Refining a nanobody against an ArsR family regulator

The starting design was a nanobody whose CDR loops rested against helices and an adjoining strand of an ArsR family transcriptional regulator from Paracoccaceae. All structures here were predicted, and every binding outcome was computed from them rather than measured.

Target sequence: MDRDQTAPPRPGARFDPGGTSEAAMQAASFLKALAHEGRLEILCQLIDGERSVTELEERLQMPQSKVSQLLMRLRAERIVEARRDGRNVLYRIERPEIAEVIAVLRRSFCQV

Starting nanobody: EVQLVESGGGLVQAGGSLRLSCVASGIGANLFLMAWYRQPPGNERDWVATIYRDKTRYADSVKGRFTVSRDNAKNTLYLQMNSLEPEDTATYYCWDIIRDIWGQGTLVTVSS

A model of the two together, with the target as the first chain:
Amino acid sequence: MDRDQTAPPRPGARFDPGGTSEAAMQAASFLKALAHEGRLEILCQLIDGERSVTELEERLQMPQSKVSQLLMRLRAERIVEARRDGRNVLYRIERPEIAEVIAVLRRSFCQV
Amino acid sequence: EVQLVESGGGLVQAGGSLRLSCVASGIGANLFLMAWYRQPPGNERDWVATIYRDKTRYADSVKGRFTVSRDNAKNTLYLQMNSLEPEDTATYYCWDIIRDIWGQGTLVTVSS
Repeated sequence: MDRDQTAPPRPGARFDPGGTSEAAMQAASFLKALAHEGRLEILCQLIDGERSVTELEERLQMPQSKVSQLLMRLRAERIVEARRDGRNVLYRIERPEIAEVIAVLRRSFCQV
Repeated sequence: EVQLVESGGGLVQAGGSLRLSCVASGIGANLFLMAWYRQPPGNERDWVATIYRDKTRYADSVKGRFTVSRDNAKNTLYLQMNSLEPEDTATYYCWDIIRDIWGQGTLVTVSS
């Protein structure tokens, strides 16, 4: 695998030229939200599709309460979003730059 | 296995337009998180655009001139290139970011 040729420009590489600490705080909050094994496992499952809590339970062999708790944190950080599809609630990664970061991590650390 | 094949390249005069296609095939093929890159003669690959679901991002050098679109029924990613400049001369590649699979490229030559 040729890692150097496939690297897109990093999401968030542009720092706010206004010199504000808000951009740094947002980036740090995002990184802190990712620094958790269970949350990363969920994100690896969401990179190539939307999934319900039940699907995540099955794929990750996690109880529903744990999956819901991890999703709640990711949703609060605006990393994932939920949408209704009939009776189901489906979760997905919210933004392209987040998906790009998770794709890199998935290739390096997660097995699907 | 997933395969990507680009087409639509050719010779065009400055100011002209071209539409590139990237057809994905194989079991599990989808266009969920895709990018276009280009490699000018004698240079490294440069990012052009990324598409994730219904959201797109573009390099500053192509904003307003290039548009990425997707036809899921045909499993085809498009790059519409308008107002072409000699600096746009390059081999254009599509990249499946999730699977880390590249097409073989299609050459675009823009004459002055």

Numbering runs sequentially along each chain, without an antibody scheme. In the binder's CDR2, Y52 lay against target I93, R95, P96 and A99, while R53 and R57 formed salt bridges with target E81 and E100, respectively. From CDR1, F32 covered target I47 to G49, and L33 met target A99 and E100. CDR3 reached target I47, D48, E100 and R107. Each round mutated the best design so far.

Round 1 changed K to T at position 55 and D to G at position 100, which was predicted to be neutral. Threonine stayed against target P96 but lost lysine's hydrogen bond to the E94 backbone, and glycine only grazed target R107. The pose shifted, and neither mutation was kept.

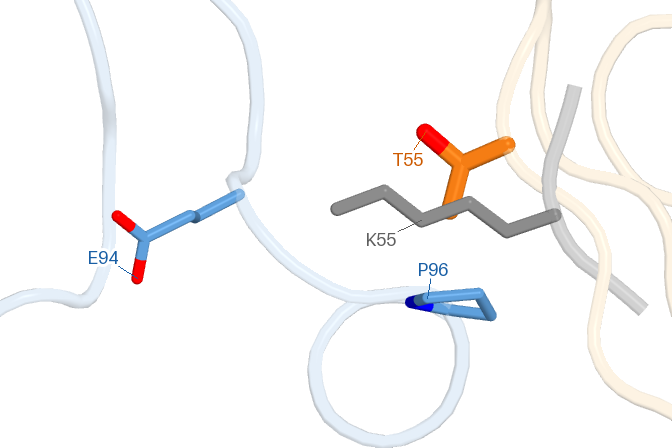
K to T at position 55 near target E94 and P96, with the old side chain gray, the new one orange and target residues blue. In every panel, a dashed line is a polar contact in that particular model; the text follows the consensus of the predictions, so the two can differ.

Round 2 tried I to D at position 98 and D to S at position 100. The variant ranked about the same and was set aside. In a shifted pose, aspartate traded contact with target D48 for a salt bridge to R106, while serine still met target R107.

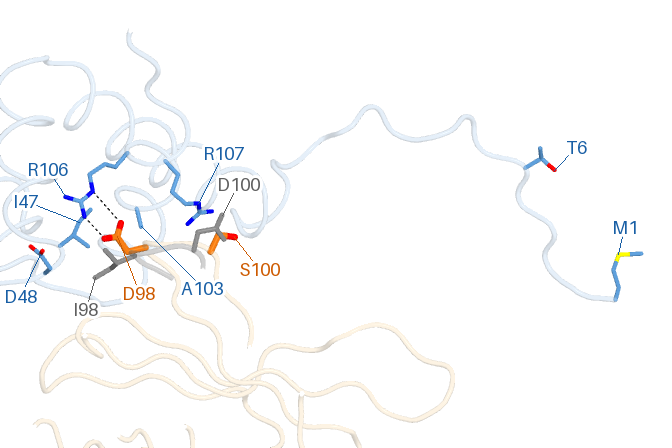
I to D at position 98 and D to S at position 100, near target I47, D48, R106 and R107.

In round 3, T to Y at position 50 and R to Q at position 53 lowered predicted affinity. Threonine had rested on target E100, and arginine had paired with target E81. The variant could not be placed reliably, so its contacts offered no explanation.

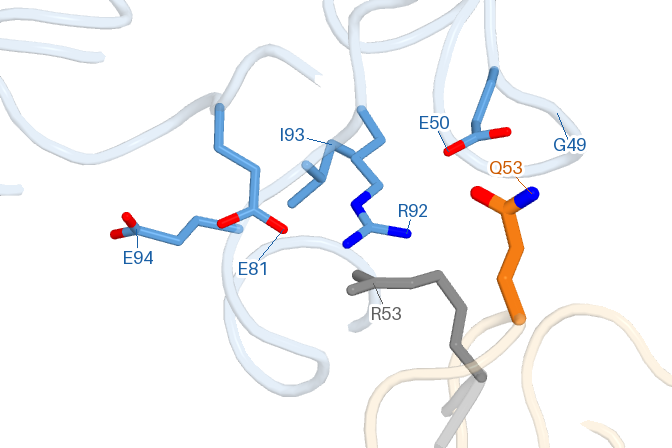
R to Q at position 53, near target E81, R92 and I93.

Round 4 combined T to I at position 50 with Y to L at position 52 and ranked lower. No dependable pose emerged, though leucine lacks the hydroxyl that probably made tyrosine's hydrogen bond to the target's I93 backbone.

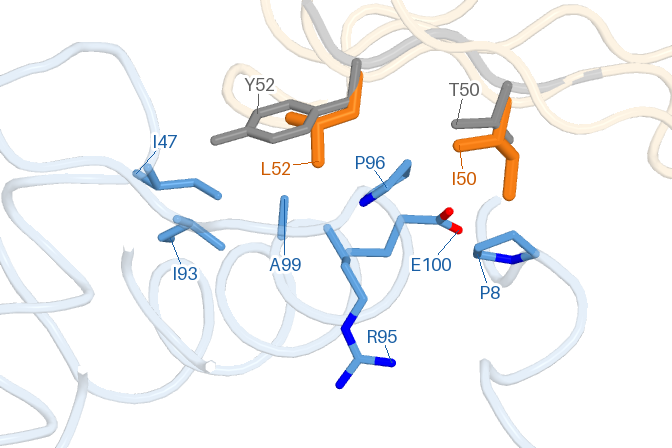
T to I at position 50 and Y to L at position 52, laid onto the earlier pose near target I93, P96 and E100.

Round 5 paired T to I at position 50 with D to H at position 100, and was expected to hurt. The pose was again uncertain. Every variant enlarging binder T50 had now ranked lower, suggesting limited room beside target E100, although none changed that position alone.

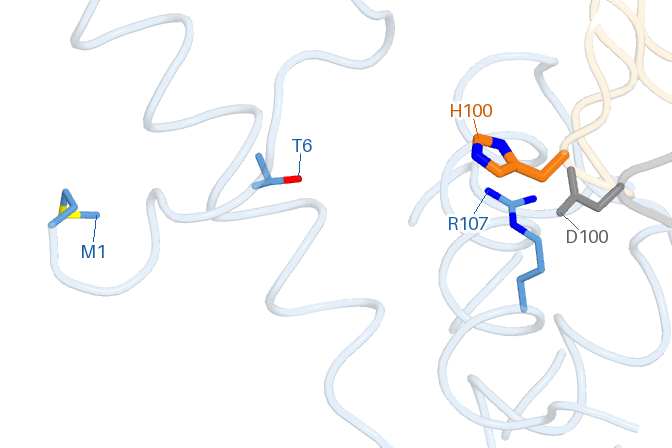
D to H at position 100, near target R107.

Round 6 introduced R to L at position 53 and I to V at position 97. Predicted affinity was far higher, and both mutations were carried forward. Arginine, despite its salt bridge, had sat close to the target's positively charged R92. In a shifted pose, leucine nestled against target G49, E50 and R92, plausibly replacing repulsion with nonpolar contact. Valine lost contact with target E100 but kept a backbone hydrogen bond to R107. Either mutation could have contributed.

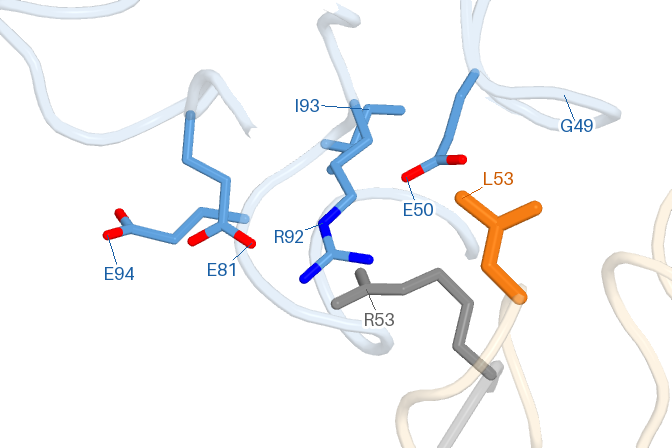
R to L at position 53, near target G49, E50, E81 and R92.

In round 7, D to K at position 54 and D to Q at position 100 were predicted to be deleterious. Aspartate had formed a salt bridge with target R92, whereas lysine found no lasting partner. That loss may have outweighed glutamine's new hydrogen bond to target R107.

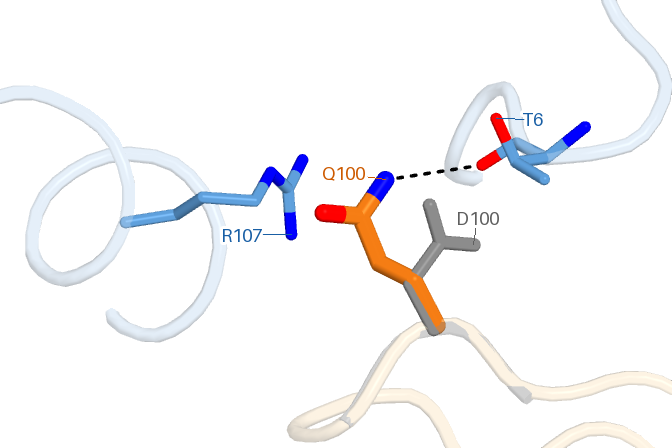
D to Q at position 100 near target T6 and R107, with the old binder laid onto the new pose.

Round 8 changed L to T at position 33 and I to M at position 98, and ranked far lower. Leucine had pressed against target A99 and E100, which the shorter threonine scarcely reached. Methionine preserved contact with target I47 and D48, making position 33 the likelier cause.

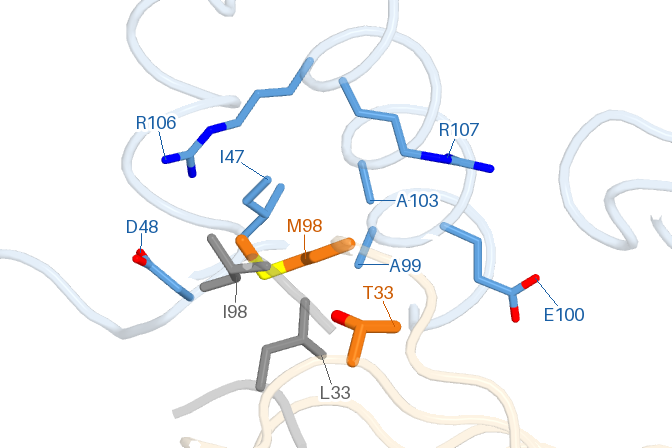
L to T at position 33 and I to M at position 98, near target I47, D48, A99 and E100.

For round 9, F to L at position 32 came with D to G at position 54, and predicted affinity was lower. Leucine still met target D48, but glycine could not pair with target R92. Binder Y52 also lost its hydrogen bond to target I93, so a loosened CDR2 may have been responsible.

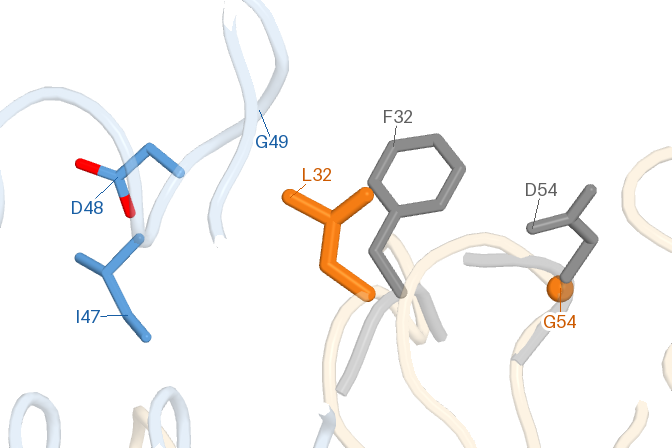
F to L at position 32 and D to G at position 54, with target I47, D48 and G49 and the old binder laid onto the new pose.

Round 10 tested F to A at position 32 and W to Q at position 95. The pair was predicted to be beneficial and entered the best design so far. Alanine retained contact with target D48. Tryptophan had only brushed target R107, and glutamine made no consistent contact. Both aromatic rings seemed dispensable, but the contacts did not explain the gain.

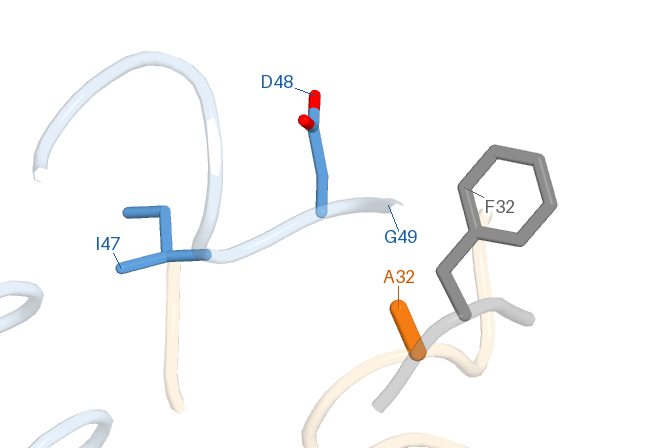
F to A at position 32, near target I47, D48 and G49.

Round 11, with L to Y at position 33 and D to S at position 54, ranked far lower and gave no trustworthy pose. Tyrosine may have been too bulky beside target A99 and E100, and serine lacked the charge to pair with target R92.

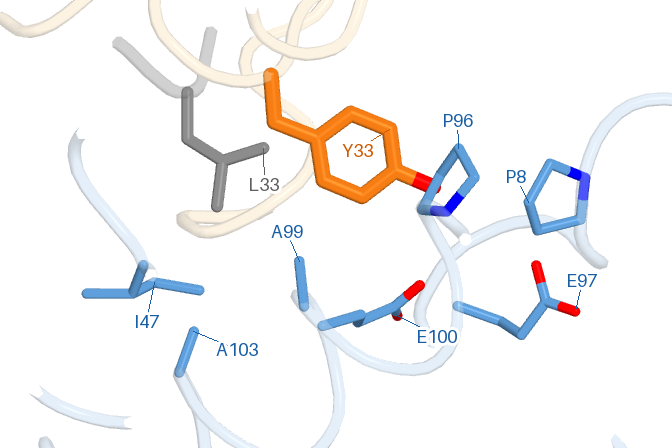
L to Y at position 33, near target I47, A99 and E100.

In round 12, L to N at position 53 and R to K at position 57 were expected to hurt badly. The polar asparagine only skimmed target E50 and R92, where leucine had fitted closely. Arginine had by now bridged both target E97 and E100, whereas lysine paired only with E97.

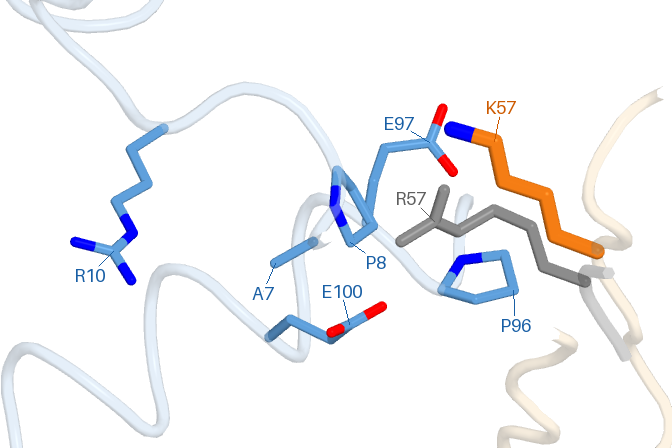
R to K at position 57, near target P96, E97 and E100.

Round 13 joined N to H at position 30 with R to K at position 57, and predicted affinity fell. Position 30 hardly reached target D48 with either residue. Lysine lay against target P96 and E97 without a salt bridge, suggesting that arginine's broad guanidinium group was better able to span the glutamates.

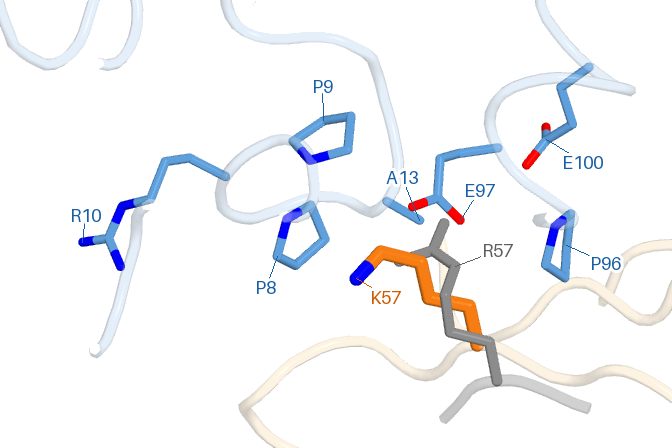
R to K at position 57, with target P8, R10, P96, E97 and E100.

Round 14 changed Y to W at position 52 and L to E at position 53, a pair predicted to be strongly deleterious. Tyrosine had been hydrogen bonding to the target backbone at L46 and I93, and tryptophan kept only the I93 bond. The pose shifted, and glutamate made little contact, perhaps repelled by target E50.

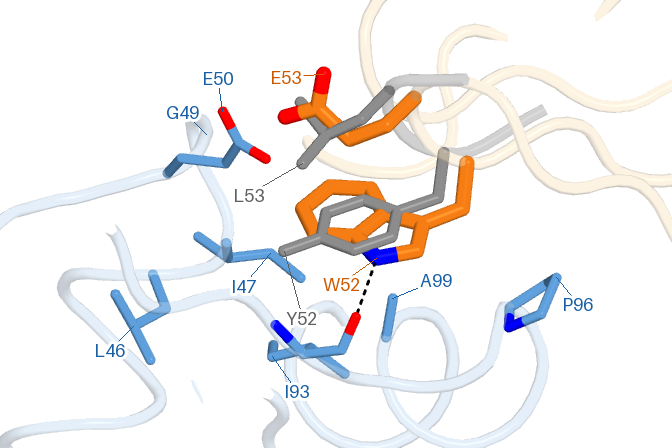
Y to W at position 52 and L to E at position 53, near target L46, E50 and I93.

With Y to S at position 52 and T to V at position 56, round 15 ranked far lower. Its placement was uncertain. Threonine had only grazed target P96, so losing tyrosine's ring and hydrogen bonds was the more plausible cause.

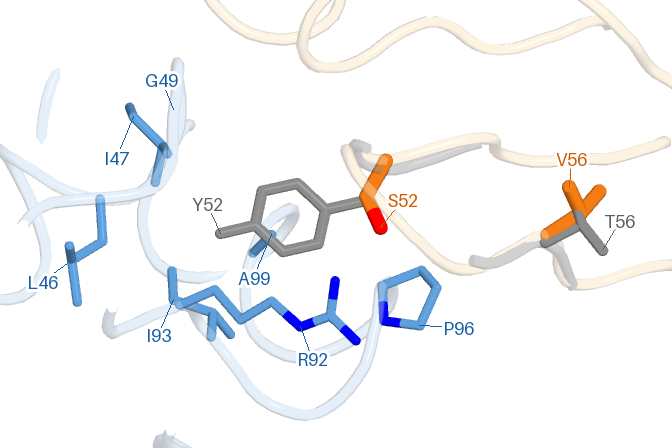
Y to S at position 52 and T to V at position 56, laid onto the earlier pose near target L46, I93 and P96.

Round 16 tested Y to W at position 52 alone, and predicted affinity was lower. Tryptophan covered much the same surface but lost the bond to target L46. Binder A32 and I98 also lost contact with target D48, as though the larger ring disturbed the fit. The steeper drop in round 14 implied an added cost from glutamate at position 53.

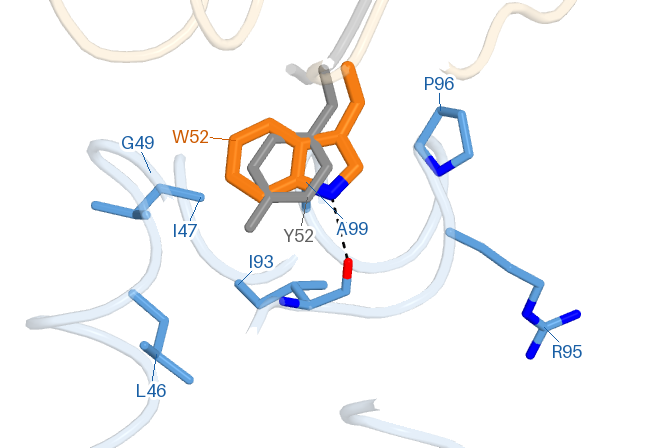
Y to W at position 52, near target L46, I47, I93 and P96.

In round 17, I to A at position 98 was expected to help and was kept. Isoleucine had leaned on target I47 and D48, which alanine touched only lightly. However, binder L33 now reached target I47, and binder R99 gained a salt bridge to target D48, despite approaching the like-charged R106. Trimming one side chain apparently let others settle in.

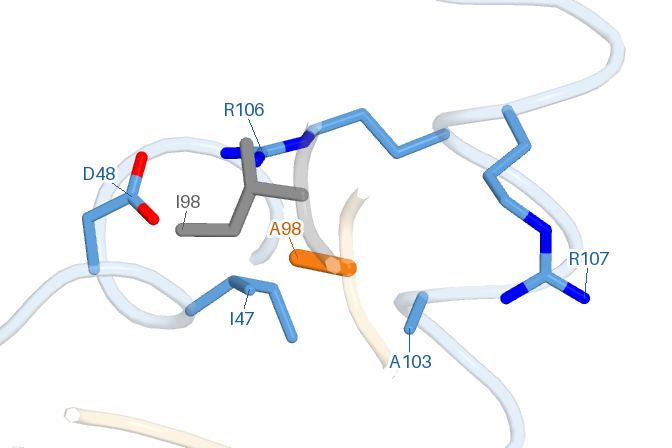
I to A at position 98, near target I47, D48, A103, R106 and R107.

The best design overall came from round 17 and carried A32, L53, Q95, V97 and A98. It ranked far higher than the start, with a confidently predicted interface.

Final nanobody: EVQLVESGGGLVQAGGSLRLSCVASGIGANLALMAWYRQPPGNERDWVATIYLDKTRYADSVKGRFTVSRDNAKNTLYLQMNSLEPEDTATYYCQDVARDIWGQGTLVTVSS

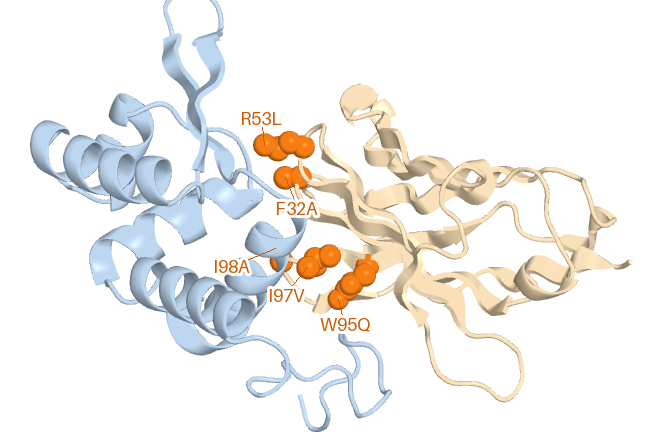
The final complex, with the target pale blue, the binder pale orange and side chains that differ from the start as orange spheres.

Against this target, the predictions favored an interface built around CDR2. Tyrosine at binder position 52 supplied a ring for target I47, I93, P96 and A99, plus hydrogen bonds to the backbone. Mostly paired mutations supported a nonpolar leucine at 53 and an acidic residue at 54 beside target R92, arginine at 57 for target E97 and E100, and leucine at 33 near target A99. At binder position 98 the predictions preferred a small alanine, with neighboring R99 reaching target D48, and positions 32 and 95 did not need aromatic bulk. They argued against replacing binder Y52, enlarging T50, resizing L33, putting polar or charged residues at 53, removing the charge of D54, or treating lysine as equivalent to R57.